# Mutations at a three-helix binder's interface, step by step

## The target and the starting design

The target was a DUF4926 domain-containing protein from Alteromonadales, possibly one domain of a longer sequence. Everything below is computed: outcomes come from predicted interfaces, as the structures do, and no affinity was measured.

Target sequence: MKQYSIVRIKKLNREFTFNESHMGTRSPSVGDVATIVDVYDGAFELECCDSDGCTIWLEIFDSKDAEFEILDDLPSIRLSQNDFIELFELMEKANELFHQSTKYSDPDKVKEFAQANYPLIRKFYYEILWDKLPEAEKERRLNE

Starting binder, a 63-residue minibinder: SERAKMEAIRAMKVELVDAIVHGRGDPADIIRRGEAVLAIAREIDEREASSIQQLLERLRALQ

Computed backbone of the complex, before any changes:
Amino acid sequence: MKQYSIVRIKKLNREFTFNESHMGTRSPSVGDVATIVDVYDGAFELECCDSDGCTIWLEIFDSKDAEFEILDDLPSIRLSQNDFIELFELMEKANELFHQSTKYSDPDKVKEFAQANYPLIRKFYYEILWDKLPEAEKERRLNE
Amino acid sequence: SERAKMEAIRAMKVELVDAIVHGRGDPADIIRRGEAVLAIAREIDEREASSIQQLLERLRALQ
Repeated sequence: MKQYSIVRIKKLNREFTFNESHMGTRSPSVGDVATIVDVYDGAFELECCDSDGCTIWLEIFDSKDAEFEILDDLPSIRLSQNDFIELFELMEKANELFHQSTKYSDPDKVKEFAQANYPLIRKFYYEILWDKLPEAEKERRLNE
Repeated sequence: SERAKMEAIRAMKVELVDAIVHGRGDPADIIRRGEAVLAIAREIDEREASSIQQLLERLRALQ
């Protein structure tokens, strides 16, 4: 199973416990639909969200903990190595700005980020990534 | 740095999974180090803290 695949729990082979230190509001149940958010050797992490996008549960499953049905296995999308590196550098700068309130609350830091990075944001948003969207996704956004 | 903390968290999650799934390493040592990393995760990333807490609970239960 690949990271970001969508699965349904068909059977639970382990009892999951929930407590206040866990993210979410309950343990996994049969029938839950979840996204694979991380993959390990012999295990993976799943997240189940409600219709508002809030986490119902975030849990680590080993390969024996449950049986799944794969509902959506996202297709691969090709990106040149140069475009991939530029995108990573853009995300790195965005993360540097946004992960701390002392930075993103400073109008001068936000302005500096915008002036330095908007040309690259425009390149990816309007051209490189837009051209790679599935046609249905493009149509959905054009009709909004 | 925040990147170094996030890399430490990721590395600890891998060690915990390896201990649970593959029986690798010394559980007492891994639990002790996992608790230190959990404290770091609680300060910077609620999602990662939840994951490490869950893994620690599983590893302790296997002992």

The binder's helices 1 and 3 faced the target. On helix 1, Val14 and Val17 packed on the target's Tyr40. Lys13 packed there too, hydrogen bonded to Tyr40 and formed a salt bridge with Glu45. Val21 packed on Gly42, and His22 hydrogen bonded to the backbone of Asp41. At the helix's start, Arg3 paired with Glu92.

On helix 3, Arg47 paired with the target's Glu47 and packed on Met23 and Leu58. Ser50 sat against His22 and Met23, Ser51 hydrogen bonded to Glu45, and Gln53 packed on Ser21. Gln54 hydrogen bonded around Leu58, Glu59 and Ile60, while Leu55 packed on Ile60. Near the end, Glu57 hydrogen bonded to Asn19 and His22, and Arg58 formed salt bridges with Asp62 and Asp65 despite lying close to the like-charged Arg14.

Each step below was compared with the best design so far, the reference. At the outset that was the starting design.

## Step 1: E2N + Q53H + R58Y

The E2N + Q53H + R58Y variant was predicted to bind far less strongly than the reference, which stayed in place. In the reference, the binder's Arg58 held the target's Asp62 and Asp65, Gln53 packed on Ser21, and Glu2 lay at the margin near His99. No reliable pose was predicted for the variant, so its new contacts are unknown. One likely factor is that tyrosine has no positive charge to offer the two aspartates.

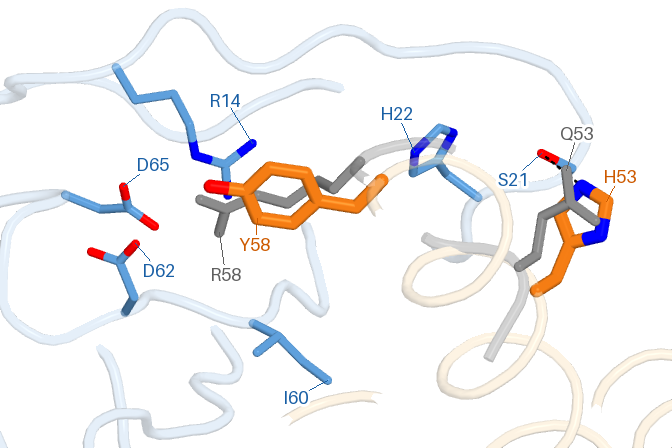
Close-up of R58Y and Q53H near the target's Arg14, Ser21, Asp62 and Asp65, with the old side chains gray, the new ones orange and the target's residues blue. Only one of the repeated predictions is pictured each time, with dashes for its possible hydrogen bonds; a bond that most other predictions lack is treated as absent in the text.

## Step 2: S50D + E46M

With S50D + E46M in place, the target was predicted to be engaged worse than by the reference, and the mutations were dropped. Ser50 had packed on the target's His22 and Met23 and hydrogen bonded to the backbone of Met23; Glu46 had only grazed Met23. The variant's pose was too uncertain to read. Aspartate's charge may have sat poorly beside the nonpolar Met23, though E46M could also have contributed.

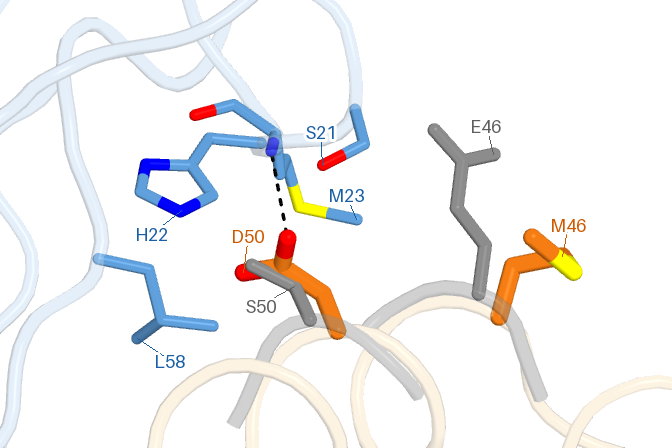
Close-up of S50D and E46M near the target's Ser21, His22, Met23 and Leu58.

## Step 3: V21A + Q54F

The interface after V21A + Q54F was plausibly far less stable than the reference's, so the reference did not change. Val21 had packed on the target's Gly42 from helix 1. On helix 3, Gln54 had hydrogen bonded to Glu59 and to the backbone of Leu58 and Ile60. The model settled on no dependable pose for the pair. Phenylalanine cannot form the side-chain hydrogen bonds that glutamine did, which may account for part of the loss.

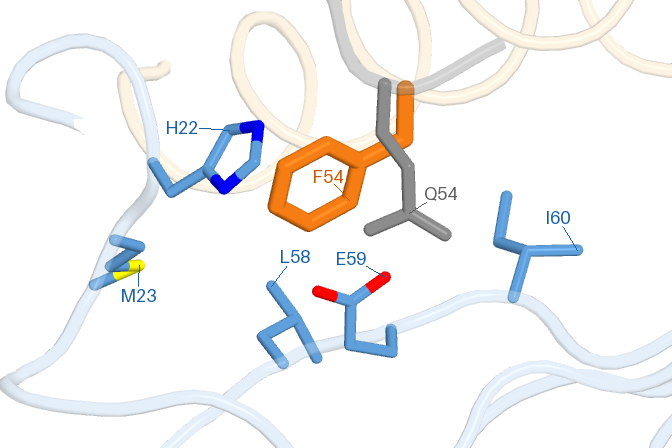
Close-up of Q54F near the target's His22, Leu58, Glu59 and Ile60.

## Step 4: K13I + S51R

Set against the reference, the K13I + S51R variant was predicted to be an equivalent binder of the target, and it was not carried forward. Lys13 had paired with the target's Glu45 and packed on Tyr40, while Ser51 had hydrogen bonded to Glu45. Ile13 kept the packing on Tyr40, and Arg51 took over a salt bridge with Glu45. Moving the positive charge from one helix to the other probably balanced the exchange, even though Arg47 no longer packed on Leu58.

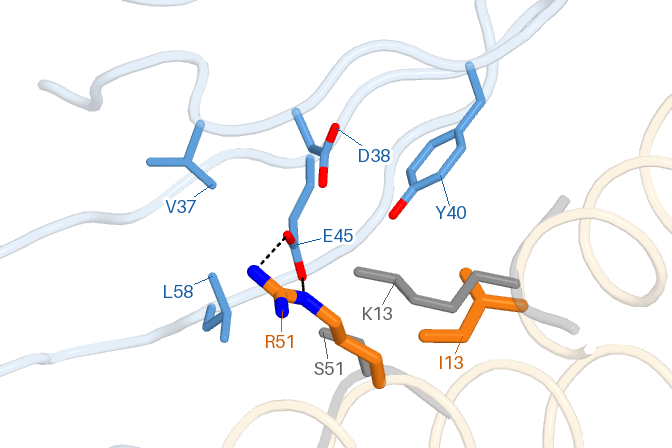
Close-up of S51R and K13I near the target's Asp38, Tyr40 and Glu45.

## Step 5: S50Y + Q53T + R58Y

Predicted affinity for the S50Y + Q53T + R58Y variant went down, and the reference stood. Tyr50 did make contacts: it packed on the target's His22, Met23 and Leu58 and hydrogen bonded to the backbone of Leu58. Tyr58 still packed on Arg14 and gained a hydrogen bond to it, but the salt bridges with Asp62 and Asp65 were gone. Thr53 had no steady partner, and Gln54 lost its packing on Glu59. The missing charge pairs at position 58 may have outweighed what the tyrosines gained.

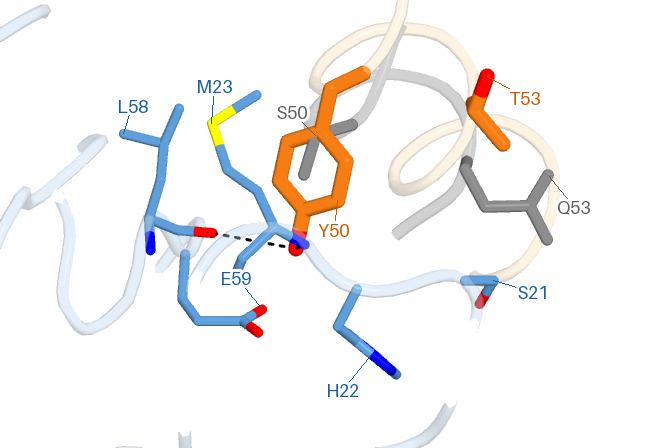
Close-up of S50Y and Q53T near the target's Ser21, His22, Met23 and Leu58.

## Step 6: K13F + Q53V + L55N

Bearing K13F + Q53V + L55N, the binder was predicted to bind the target far less strongly, and the reference was retained. The old side chains had covered three places: Lys13 at the target's Tyr40 and Glu45, Gln53 at Ser21, and Leu55 at Ile60. No trustworthy pose emerged to show what replaced them. Polar asparagine is likely a poor partner for the greasy Ile60, but the three mutations cannot be separated.

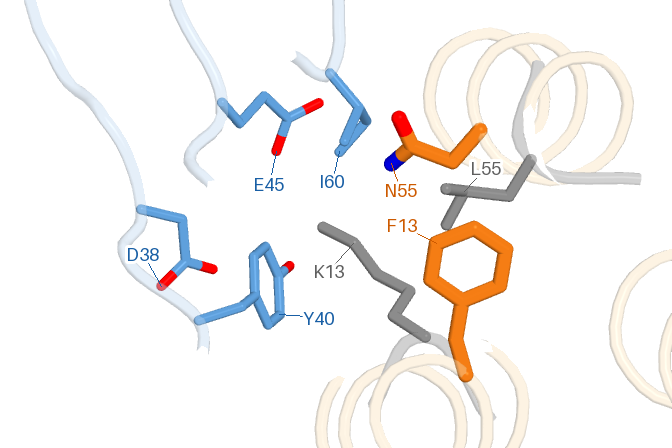
Close-up of K13F and L55N, the variant laid onto the earlier design's pose, near the target's Tyr40, Glu45 and Ile60.

## Step 7: V17M + L55F + E57I + R58E

The V17M + L55F + E57I + R58E variant was predicted to bind far less strongly than the reference, which remained the starting design. Val17 had packed on the target's Tyr40 and Leu55 on Ile60. Glu57 had hydrogen bonded to Asn19 and His22, and Arg58 had paired with Asp62 and Asp65. The variant's contacts could not be assigned with confidence. R58E reversed the charge facing those two aspartates, so repulsion there is a plausible contributor.

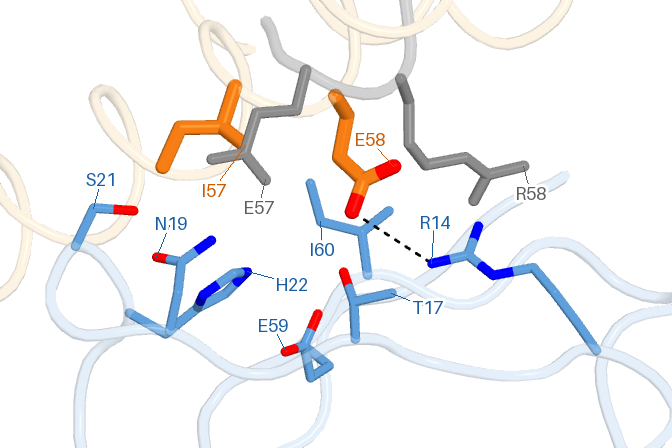
Close-up of R58E and E57I near the target's Arg14, Asn19, His22 and Ile60.

## Step 8: E2R + A4E + R47K

With E2R + A4E + R47K in place, the target was predicted to be engaged better than by the reference, and this design became the new reference. Lys47 repeated what Arg47 had done, packing on the target's Met23 and Leu58 and pairing with Glu47. Arg2 and Glu4 had no steady target contact. Elsewhere, the unchanged Arg10 and Arg24 gained salt bridges with Asp38 and Asp41, and Glu46 now packed on Met23. The contacts at the mutated positions do not explain the gain.

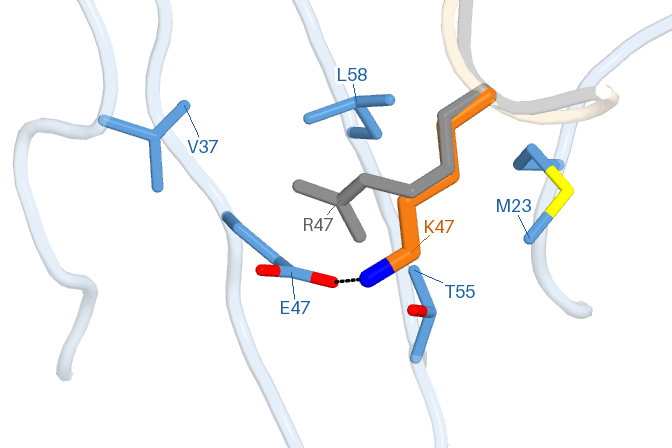
Close-up of R47K near the target's Met23, Glu47 and Leu58.

## Step 9: V17F + V21K + E57N

The interface after V17F + V21K + E57N was plausibly far less stable than the reference's, and the step 8 design was kept. Val17 had packed on the target's Tyr40, Val21 on Gly42, and Glu57 had hydrogen bonded to Asn19 and His22. The prediction offered no firm pose for the replacements. Phenylalanine is much larger than valine and may not have fitted at position 17, but the other two mutations could matter as much.

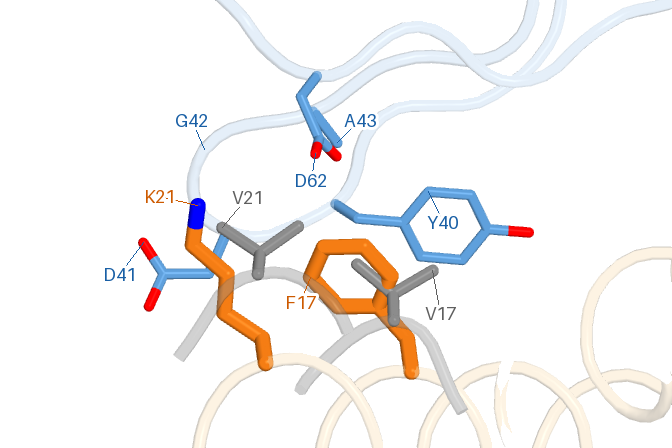
Close-up of V17F and V21K near the target's Tyr40, Asp41, Gly42 and Ala43.

## Step 10: V17I + Q54K

Set against the reference, the V17I + Q54K variant was predicted to be a stronger binder of the target, and it became the reference. Ile17 kept the packing on the target's Tyr40 and also reached Ile60. Lys54 kept glutamine's packing on His22 and Glu59 and its hydrogen bond to the backbone of Leu58, then added a salt bridge with Glu59. Gln53 gained a hydrogen bond to Ser21, while Glu57 lost the one to Asn19. The new charge pair probably helped, as may the larger nonpolar side chain; the step does not separate them.

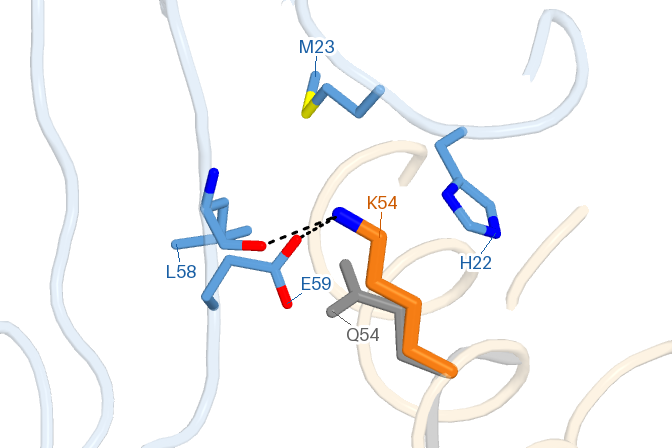
Close-up of Q54K, the old binder laid onto the new pose, near the target's His22, Leu58 and Glu59.

## Step 11: M6Q + I9F + L55W

Predicted affinity for the M6Q + I9F + L55W variant went down, so the step 10 design remained the reference. Positions 6 and 9 on helix 1 had no steady target contact before or after. Trp55 still packed on the target's Ile60, as Leu55 had, but Ile17 shifted its packing from Ile60 to Ala43. Tryptophan's bulk may have crowded Ile17 away from Ile60.

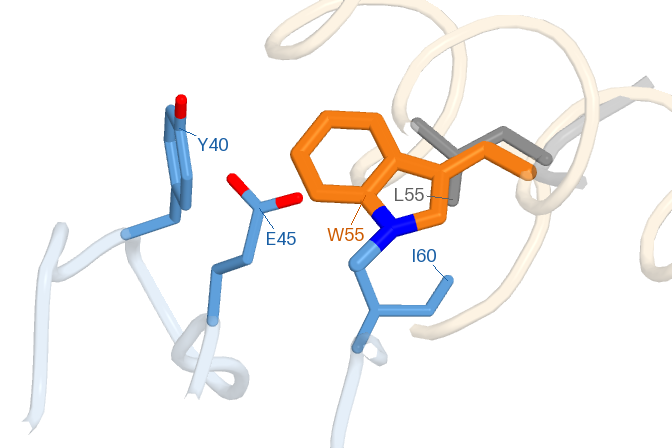
Close-up of L55W near the target's Tyr40, Glu45 and Ile60.

## Step 12: R10A + K54Y + L55M

Bearing R10A + K54Y + L55M, the binder was predicted to bind the target far less strongly, and the reference was unchanged. Ala10 lost Arg10's salt bridge with the target's Asp38 and its packing on Tyr40. Tyr54 packed on His22, Leu58 and Glu59 and hydrogen bonded to the backbone of Met23 and Leu58, but could not form a salt bridge with Glu59. Met55 packed on both Tyr40 and Ile60. Lys13 left Glu45 for Asp38. Losing positive charge at positions 10 and 54 is a likely part of the cause, though not a proven one.

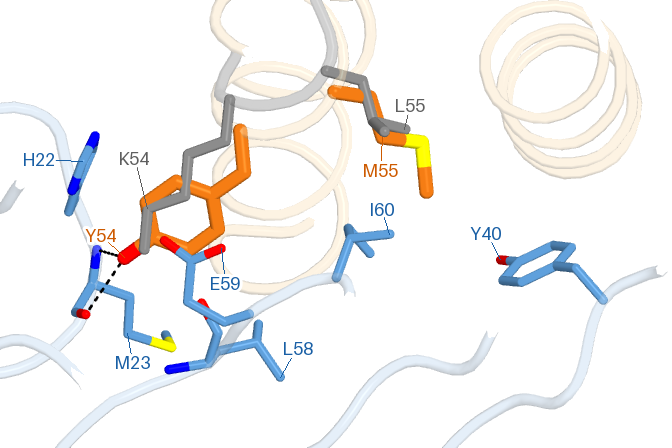
Close-up of K54Y and L55M near the target's His22, Tyr40, Leu58, Glu59 and Ile60.

## Step 13: R2I + R3D + E46T + K54M

The R2I + R3D + E46T + K54M variant was predicted to bind less strongly than the reference, which was kept. Positions 2 and 3 had no steady target contact in either design, and Thr46 packed on the target's Met23 as Glu46 had. Met54 still packed on His22 and Glu59 and added Leu58, but the salt bridge with Glu59 and the hydrogen bond to the Leu58 backbone disappeared. An uncharged side chain facing Glu59 may explain part of the drop.

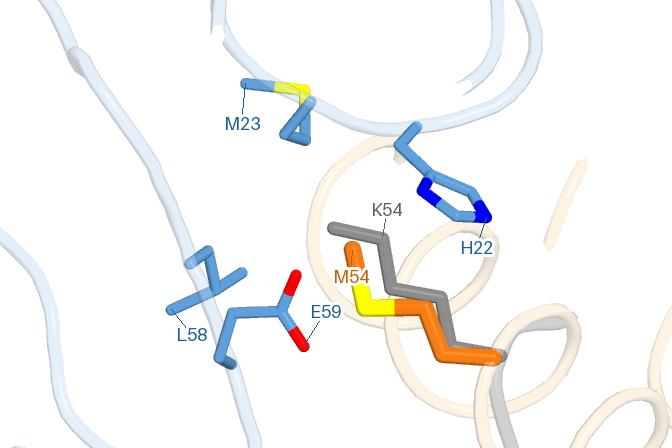
Close-up of K54M near the target's His22, Met23, Leu58 and Glu59.

## Step 14: R2S + R3E + R10M + R24K

With R2S + R3E + R10M + R24K in place, the target was predicted to be engaged as well as by the reference, and the reference stayed put. Met10 gave up the salt bridge with the target's Asp38 and only brushed Tyr40. Lys24, in the loop after helix 1, lost Arg24's salt bridge with Asp41. Neither pair therefore seemed indispensable in this combination, and the contacts do not show what compensated.

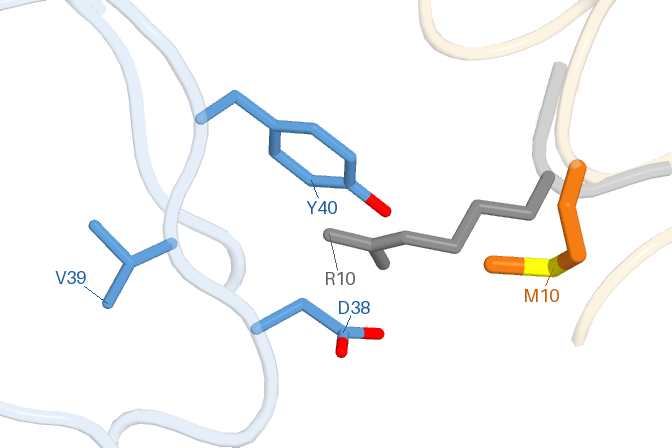
Close-up of R10M near the target's Asp38, Val39 and Tyr40.

## Step 15: R2E + I17V + H22N + E46P

The interface after R2E + I17V + H22N + E46P was plausibly less stable than the reference's, and the mutations were not kept. Val17 still packed on the target's Tyr40 and Ile60. Asn22 lost the hydrogen bond His22 had made to the backbone of Asp41, and Pro46 touched Met23 only lightly. These weakened contacts probably contributed, with no way to rank them.

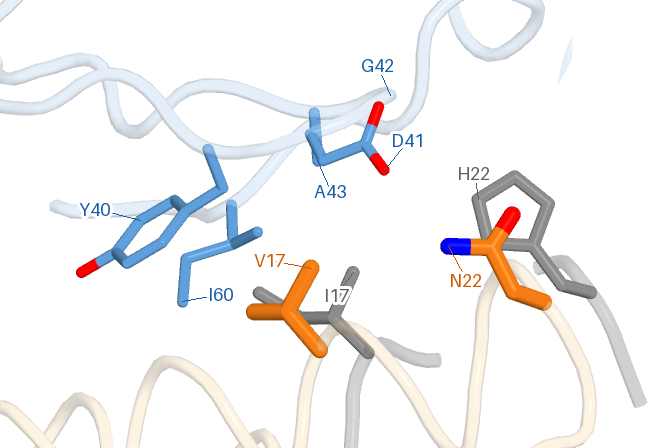
Close-up of I17V and H22N near the target's Tyr40, Asp41, Gly42 and Ile60.

## Step 16: V14M + K47W + S51H + E57L

Set against the reference, the V14M + K47W + S51H + E57L variant was predicted to be a far weaker binder of the target, and the step 10 design stood. Val14 had packed on the target's Tyr40, Lys47 had paired with Glu47, Ser51 had hydrogen bonded to Glu45, and Glu57 to His22. The variant's pose was too unsure to interpret. Tryptophan carries no charge to pair with Glu47, which may be one reason among several.

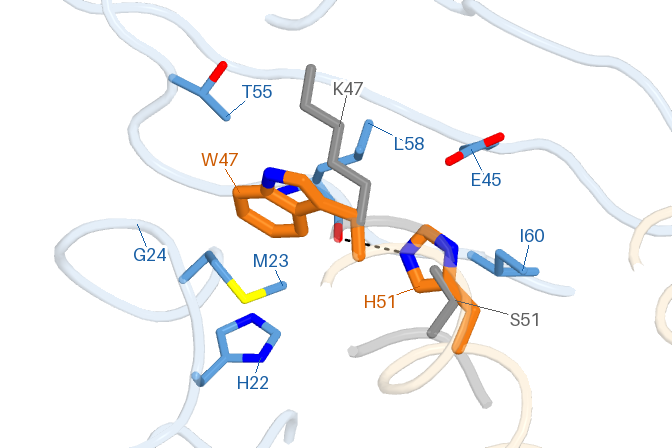
Close-up of K47W and S51H near the target's Met23, Glu45, Thr55 and Leu58.

## Step 17: M6Q + A39E + E48Q + S50A

Predicted affinity for the M6Q + A39E + E48Q + S50A variant went up, and it became the reference. Ala50 packed on the target's Met23, replacing Ser50's hydrogen bond to that residue's backbone. Gln48 removed a negative charge that had lain close to Asp38. Gln6 and Glu39, the latter on helix 2, had no steady target contact. Lys54 swapped its hydrogen bond to the Leu58 backbone for one to the backbone of Thr17. Relief of like-charge repulsion at Asp38 may have helped, but the mutations were not tested apart.

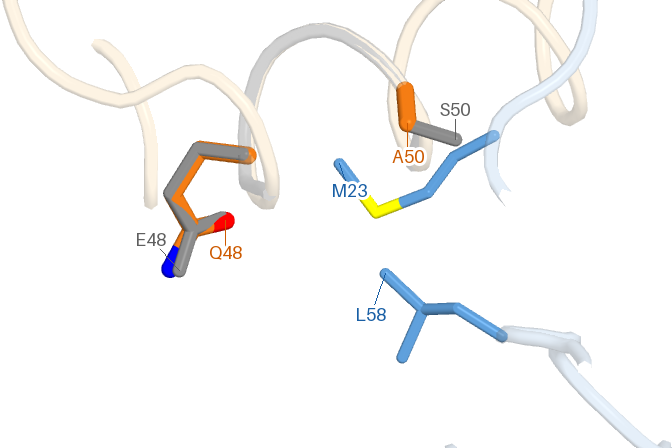
Close-up of S50A and E48Q, the old binder laid onto the new pose, near the target's Met23 and Leu58.

## The design at the end

The step 17 design was the best of the series, predicted to bind far more strongly than the starting design. It combined E2R, A4E, M6Q, V17I, A39E, R47K, E48Q, S50A and Q54K.

Final binder: SRREKQEAIRAMKVELIDAIVHGRGDPADIIRRGEAVLEIAREIDEKQAASIQKLLERLRALQ

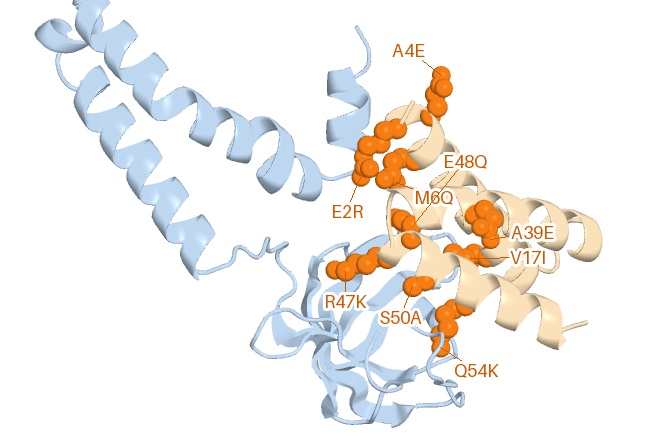
The whole final complex, with the target pale blue, the binder pale orange and the side chains that differ from the start shown as orange spheres.

## What this target wants from a binder

The predictions favored a compact nonpolar patch on helix 1, with valine at 14 and isoleucine at 17 against the target's Tyr40, and Ile17 also reaching Ile60. At 17, methionine and phenylalanine appeared only in variants predicted to be much weaker. Leucine at 55 suited Ile60; asparagine, phenylalanine, tryptophan and methionine all came with predicted losses, though always alongside other mutations.

Charge mattered around this patch. Lysine was favored at 54, near Glu59, where phenylalanine, tyrosine and methionine all accompanied predicted losses. Arginine at 58 faced Asp62 and Asp65, and neither tyrosine nor glutamate replaced it without a predicted decline. Lysine at 47 could serve Glu47 as arginine had. Glu45 seemed to want a positive partner, which could apparently come from position 13 or 51. The salt bridges from Arg10 and Arg24 looked more negotiable.

Near Met23, a small, uncharged side chain at 50 is the choice the predictions favor: alanine appeared in an improved design, aspartate and tyrosine in designs predicted to be weaker. Glutamate at 57, hydrogen bonded to His22, was never replaced without a large predicted loss, though never replaced alone. The things to avoid are aromatic bulk at 17 or 55, new negative charge facing the target's acidic residues, and the loss of positive charge at 54 or 58. Because every lesson comes from combined mutations, each is best treated as a hypothesis to test singly.